Client: This site mixes charged helix surfaces, exposed backbone and a few greasy side chains, so a binder has to replace water around very different groups. The target is a peptidase M1 alanyl aminopeptidase C-terminal domain-containing protein from Pentapetalae, possibly just one domain.

Target sequence: MSNIPGNVENVRNLLSHPAFDLRNPNKVYSLIGGFCGSPVNFHAKDGSGYKFVGEIVMQLDQINPQVASRMVSAFSRWRRCDETRQNLAKAQLEKILSANGLSENVFEIASKSLAA

Starting nanobody: QLQLVESGGGLVQPGGSLRLSCEASGFLGNIKYIGWYRQAPGKQRELVAFIDSGGGTEYADSVKGRFTISRDNAKNTVYLQMNSLRPEDTAIYYCAALRSSGGRMNAYWGKGTPVTVSS

The two are predicted to dock like this:
């Protein structure tokens, strides 16, 4: 599942399903952790994987900041990517840091990821 | 009620220096971080530097070694010393205070001070 091309839309559809409970940390970790562990999907050349995880981090931060901060750590090694992916991942970290009402948990992880 | 007023922006040649100031007034309680963000035309706003309540500093990769953030608590003012300026540093620079309430960070923004680095 996690290495299938186009996996962003499959995972998005699962998250949008009325029966899926974003408040269940184990379900979120399993689904999103699987996505972040798939280089084909998370590191997609067009940045769609980074954009998707950034959106999920912002949604989860409103529900459970501890879960959200764990998910944002998927960006922590962004400097190990090629230049194009670095720019795309950096853009998502900057977008997250610009959100009003961001939890301290997510702020600390995102800001440390951007720090030299 | 928290107010942030930036000053010190302007036009400067590449290699030049500017010092930005951000004076905070009003209710200053629970500010965890004060820092600088910037936004170039058509670009996403980005973090430049911040200083936490304990004096710890952090910098974006693109400015580390060239920019220095500092604070004068007696004046409730945060400074950004910008040295070795480059055309890519051209942006509106915003002071932001990040206040914590209930474990949430709310950003309070100044109006910005424009910086143009041009030959």
């Amino acid at each position: 599942m996690s290495n299938i091309p186009g996996n962003v839309e499959n995972v998005r559809n699962l998250l949008s399903h009325p029966a899926f409970d974003l408040r269940n940390p184990n379900k979120v970790y399993s689904l999103i952790g699987g996505f972040c562990g798939s280089p084909v999907n998370f590191h997609a050349k067009d940045g769609s994987g980074y954009k998707f995880v950034g959106e999920i981090v912002m949604q989860l931060d409103q529900i459970n900041p501890q879960v959200a901060s764990r998910m944002v750590s998927a960006f922590s090694r962004w400097r190990r990517c090629d230049e194009t992916r670095q720019n795309l991942a950096k853009a998502q970290l900057e977008k997250i840091l610009s959100a009003n009402g961001l939890s301290e948990n997510v702020f600390e992880i995102a800001s440390k990821s951007l720090a030299a | 009620q928290l107010q942030l007023v930036e000053s010190g922006g302007g036009l400067v040649q590449p290699g030049g220096s500017l010092r930005l100031s951000c004076e905070a007034s009003g209710f200053l309680g629970n500010i965890k971080y004060i820092g600088w963000y910037r936004q170039a035309p058509g670009k996403q706003r980005e973090l430049v530097a911040f200083i936490d309540s304990g004096g710890g500093t952090e910098y974006a990769d693109s400015v580390k070694g060239r920019f220095t953030i500092s604070r004068d608590n007696a004046k409730n003012t945060v400074y950004l010393q910008m040295n070795s300026l480059r055309p890519e540093d051209t942006a509106i620079y915003y002071c932001a205070a990040l206040r914590s309430s209930g474990g949430r960070m709310n950003a309070y923004w100044g109006k910005g001070t424009p910086v143009t680095v041009s030959s």

How do they meet?

Consultant: Structures and binding effects here are all computed, not measured. Numbering runs sequentially along each chain, not by an antibody scheme. The binder's CDR3 loop pairs with the target's backbone around G101 to E104, while binder Y33, F50 and L98 rest against target F107. Framework residues add salt bridges to target R79 and K90. Each mutant is compared with the parent, meaning the best design so far.

Client: Does R104L reduce binding to the target?

Consultant: Yes, it is predicted to. This CDR3 arginine forms a salt bridge with target D61 and hydrogen bonds to the backbone of target D61 and G101. Leucine's side chain can do neither, which may explain the loss, though the mutant cannot be placed reliably.

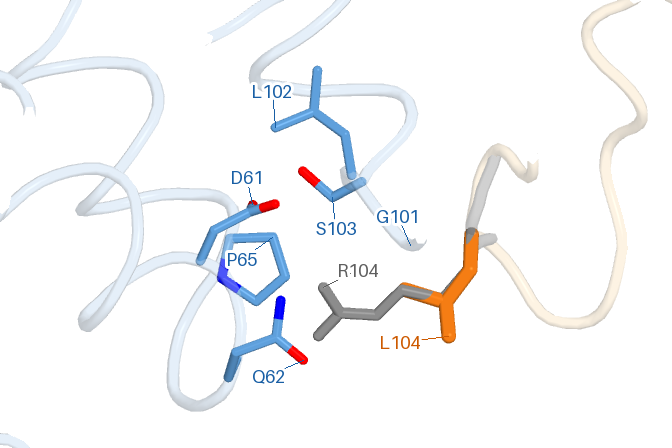
R104L near target D61 and G101, with the old side chain gray, the new one orange and target residues blue. Each close-up shows one of several predicted models, with close polar atoms joined by dashes; the text counts only contacts that most of the models share.

Client: Can you tell me whether A107I improves or worsens binding?

Consultant: It greatly improves predicted binding. The CDR3 alanine only grazes target N100, whereas isoleucine lies against target S98 and hydrogen bonds to N100 through its backbone. Binder Y37 also gains a bond to target L97's backbone, although binder R104 and M105 lose some packing. The larger side chain probably seats the loop better. This mutant becomes the parent.

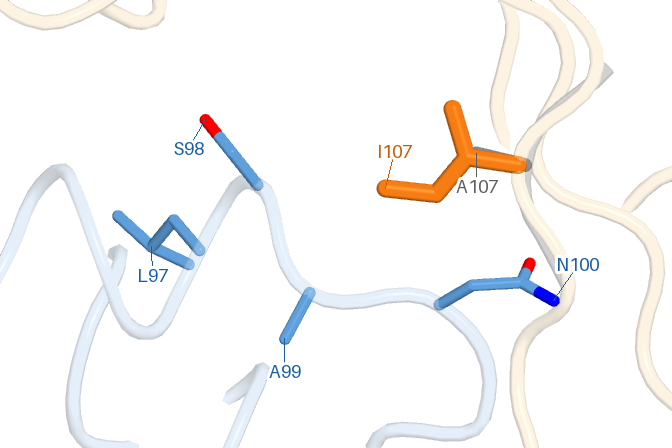
A107I beside target S98 and N100.

Client: Is binding worse or better with R104N?

Consultant: Far worse, as modelled, with no dependable bound structure. Asparagine can hydrogen bond, but is probably too short to reach target D61 as arginine does.

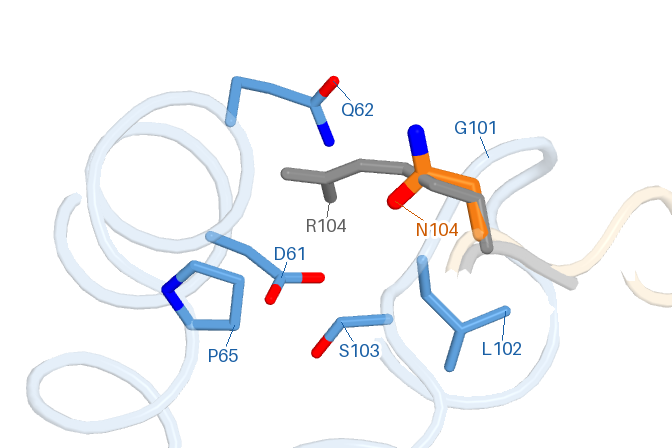
R104N near target D61 and G101.

Client: What is your best estimate for R104E: does it strengthen, weaken or preserve binding?

Consultant: It weakens it sharply, by this prediction. The mutant's placement is uncertain, but an acid replacing the salt-bridging arginine would plausibly repel target D61.

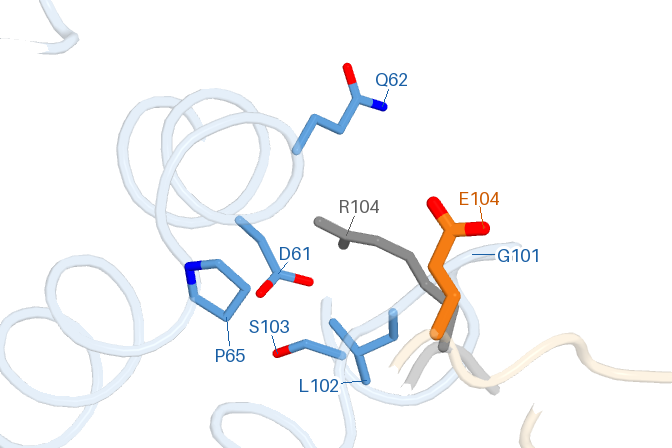
R104E with target D61, Q62 and G101.

Client: Tighter or looser binding after K32N?

Consultant: Looser, as computed. The CDR1 lysine's salt bridge with target E104 becomes a hydrogen bond from neutral asparagine. Contact survives, so the positive charge itself seems to matter.

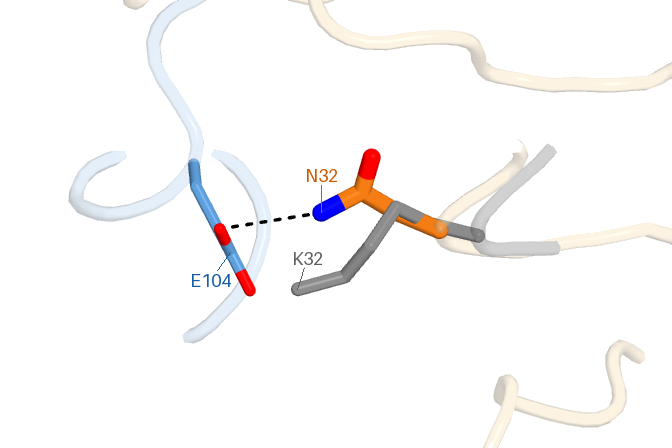
K32N beside target E104.

Client: Rate N106L as a modification.

Consultant: Most likely neutral for predicted binding. The CDR3 asparagine rests on target N100, while leucine only brushes N100 and G101. Packing gained elsewhere, at target S103 and A116, may compensate, or the original contact may matter little. The parent keeps asparagine.

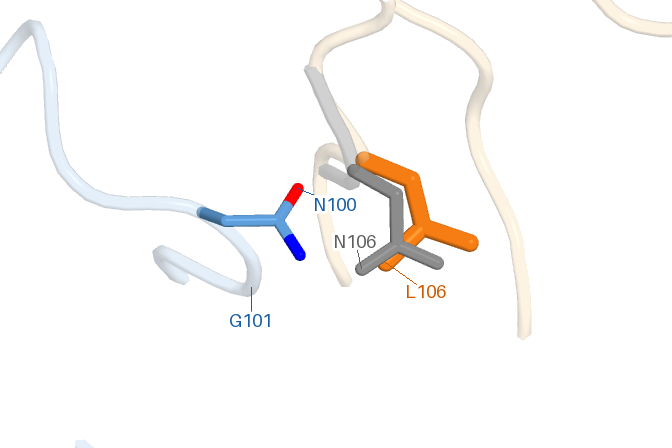
N106L beside target N100 and G101.

Client: Does I107E reduce binding?

Consultant: Yes, predicted binding falls steeply, and no trustworthy complex emerges. Glutamate puts a charge where isoleucine covers target S98, and stripping water from an unpaired charge is likely to be costly.

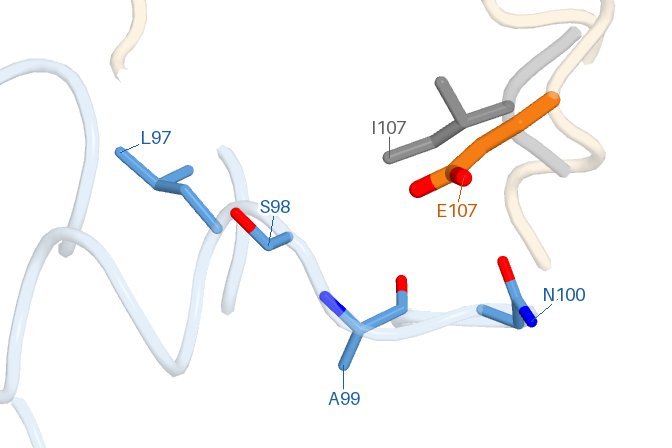
I107E near target L97 through N100.

Client: Does Y59F improve or worsen binding?

Consultant: Neither; it looks neutral in the prediction. Both rings at this CDR2 position merely skim target A115, so the hydroxyl appears to contribute little. Tyrosine stays in the parent.

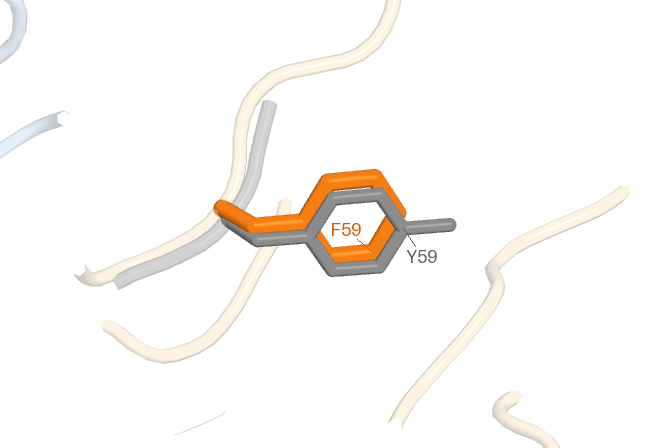
Y59F, with no target residue close enough to be drawn.

Client: Is binding worse or better with I107F?

Consultant: Much worse, by prediction. Phenylalanine keeps the contact with target S98 and the backbone bond to N100, and even reaches A99. However, binder Q44 loses its packing against target K95, as does binder N106 against target N100. The ring may be too bulky, though these contacts hardly explain so large a drop.

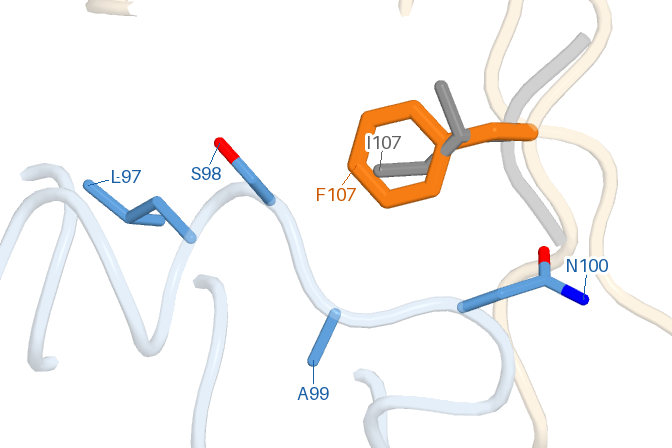
I107F with target S98, A99 and N100.

Client: Would you estimate that R104Y strengthens, weakens or preserves binding?

Consultant: It strengthens it, by the computed estimate. Tyrosine gives up the salt bridge and the bond to target G101, but still hydrogen bonds to target D61's backbone and lies against D61, Q62, P65 and S103. Binder Y37 and I107 also gain packing, against target L97 and L102 respectively. A broad ring with a polar tip apparently outweighs the lost charge. This is the new parent.

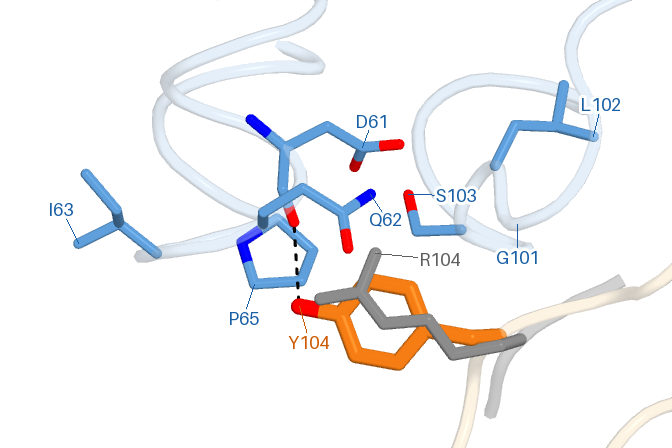
R104Y among target D61, Q62, P65 and S103.

Client: Tighter or looser after Y104H?

Consultant: Neither, really, as modelled. Histidine keeps contact with target Q62 and S103, loses D61 and P65, and hydrogen bonds to G101's backbone instead. The smaller polar ring seems to find an equivalent arrangement. The parent retains tyrosine.

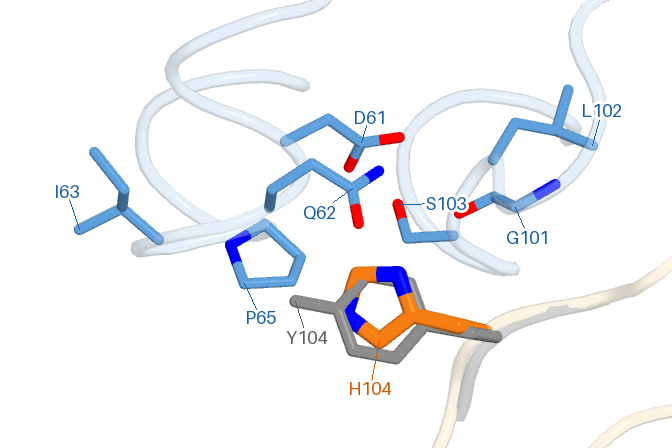
Y104H with target Q62, G101 and S103.

Client: How would you rate M105F?

Consultant: Probably neutral, going by the prediction. Both CDR3 residues pair backbone to backbone with target G101 and L102 and touch L102, E104 and F107. Binder Q44 loses its bond to target A91, and binder N106 its contacts with target N100, at no evident net cost. Methionine stays.

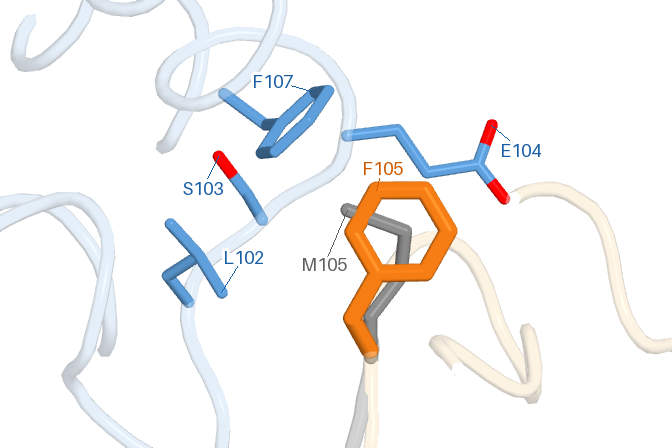
M105F beside target L102, E104 and F107.

Client: Does Y104W reduce binding?

Consultant: Yes, the computed loss is large. Tryptophan still touches target P65 and S103, but loses D61 and Q62, including the backbone hydrogen bond. The packing that binder Y37 and I107 gain with tyrosine disappears too, suggesting that the double ring disturbs the wider fit.

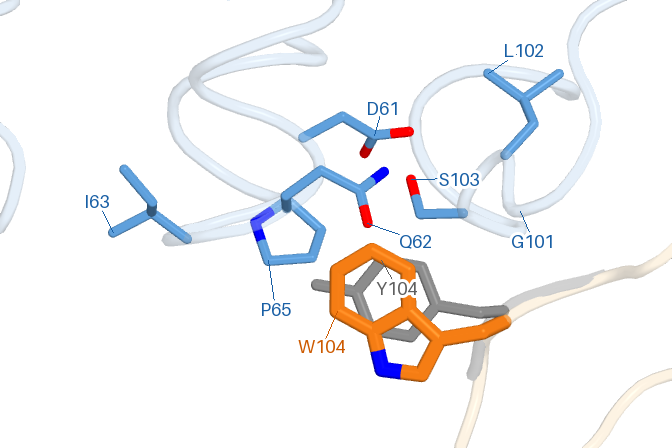
Y104W near target D61, P65 and S103.

Client: Can you tell me whether Y59V improves or worsens binding?

Consultant: It improves it, in the model. Where tyrosine only grazes target A115, valine's backbone hydrogen bonds to that of target A116. Binder D61 and K64 also settle against A116, and binder L47 against target L97. A smaller side chain may let this stretch approach more closely, although the starting design makes the same backbone bond with tyrosine. Valine is carried forward.

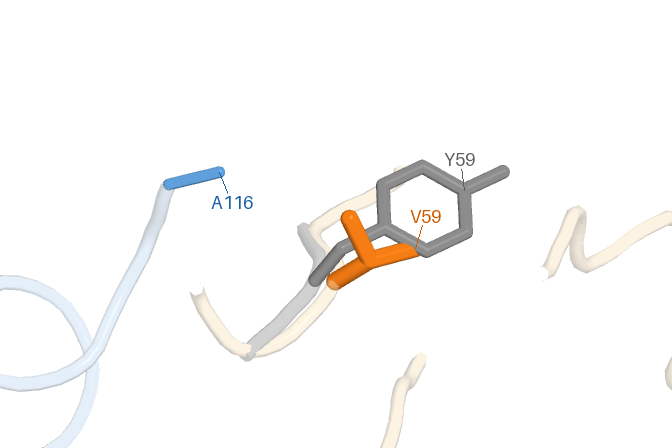
Y59V beside target A116.

Client: Worse or better with Y104L?

Consultant: Worse, as predicted. Leucine touches target G101 and S103 but loses the helix residues D61, Q62 and P65, along with the hydrogen bond. Greasy bulk alone seems insufficient here.

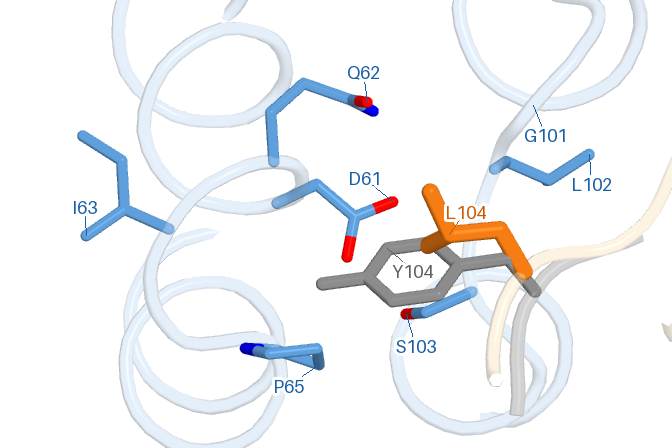
Y104L with target D61, G101 and S103.

Client: Your best estimate for Y104E: stronger, weaker or preserved?

Consultant: Far weaker, by this prediction, with no convincing bound arrangement. Glutamate removes the ring and probably faces repulsion from target D61 and nearby backbone oxygens, consistent with R104E.

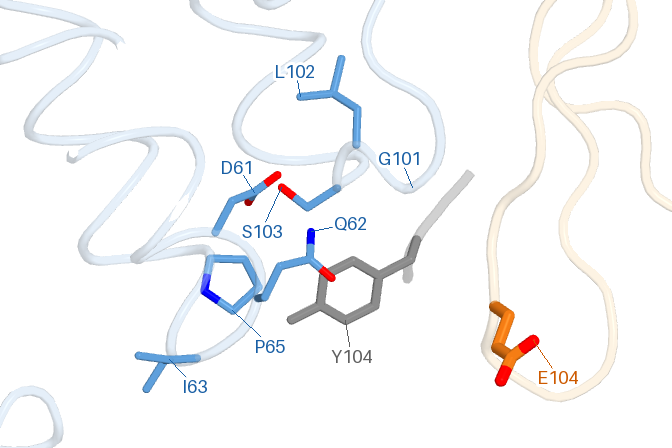
Y104E laid onto the earlier design's pose, near target D61, Q62 and P65.

Client: Tighter or looser after Y104R?

Consultant: Looser, as computed. Arginine restores the salt bridge with target D61 and bonds to the backbone of D61 and G101, but its packing is confined to Q62. Binder Y37 also stops leaning on target L97. Again, the ring's fit appears more valuable than charge pairing.

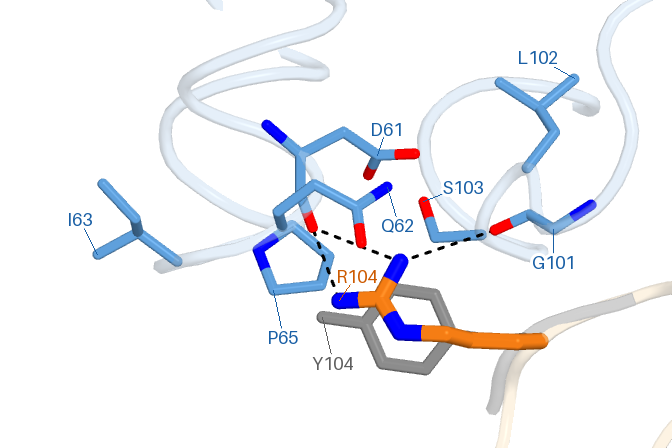
Y104R with target D61, Q62 and G101.

Client: Rate I107L for its effect on binding.

Consultant: Most likely harmful, according to the prediction. Leucine makes the same contacts with target S98 and N100, while neighbouring binder N106 loses its hold on N100. M105F loses that too without penalty, so the contacts leave this result unexplained. Isoleucine's branching near the backbone may suit the loop better.

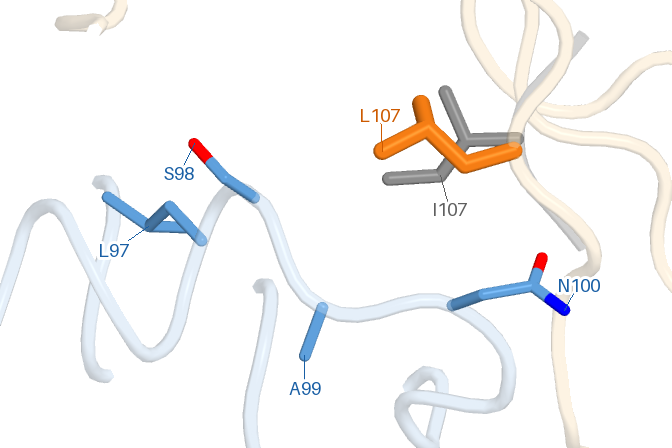
I107L beside target S98 and N100.

Client: Does L98G reduce binding?

Consultant: Yes, severely, in the prediction, and the binder's position becomes uncertain. This CDR3 leucine presses against target F107. Glycine removes that nonpolar contact and may also make the loop floppier.

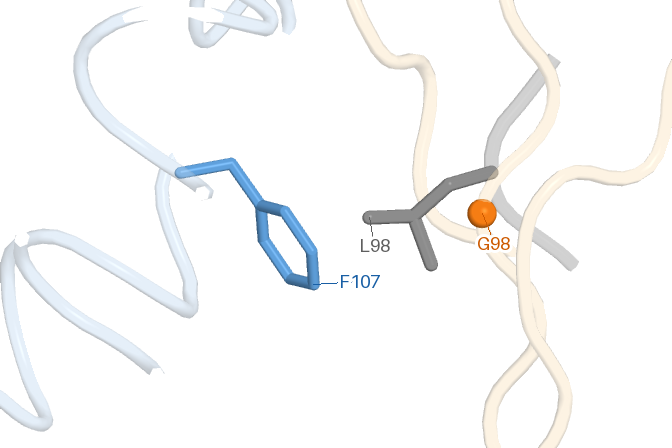
L98G beside target F107.

Client: Which design ranks highest overall?

Consultant: The one combining Y59V, R104Y and A107I. It is predicted to bind far better than the start, with a confidently modelled interface.

Its sequence: QLQLVESGGGLVQPGGSLRLSCEASGFLGNIKYIGWYRQAPGKQRELVAFIDSGGGTEVADSVKGRFTISRDNAKNTVYLQMNSLRPEDTAIYYCAALRSSGGYMNIYWGKGTPVTVSS

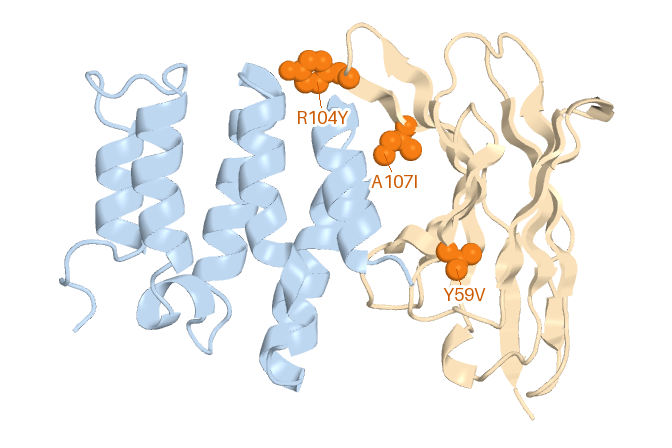
The whole final complex, with the target pale blue, the binder pale orange and side chains that differ from the start as orange spheres.

Client: So what does this target want from a binder?

Consultant: The predictions favor a CDR3 that pairs with the target's exposed backbone and carries closely fitting side chains. At binder 104, that means a medium-sized ring able to donate a hydrogen bond: tyrosine, or histidine about equally. Arginine and leucine rank lower, and glutamate, asparagine and tryptophan are best avoided. At binder 107, they favor isoleucine against target S98; even leucine falls short, and alanine, phenylalanine and glutamate fall far short.

They also favor keeping binder L98 against target F107 rather than cutting it to glycine, and a positive K32 opposite target E104. At binder 59, compact valine is preferred to tyrosine. Binder 105 accepts methionine or phenylalanine, and 106 asparagine or leucine. Binder Y33 and F50 on target F107 and the framework salt bridges persist in the final model, but no mutant tests their individual worth.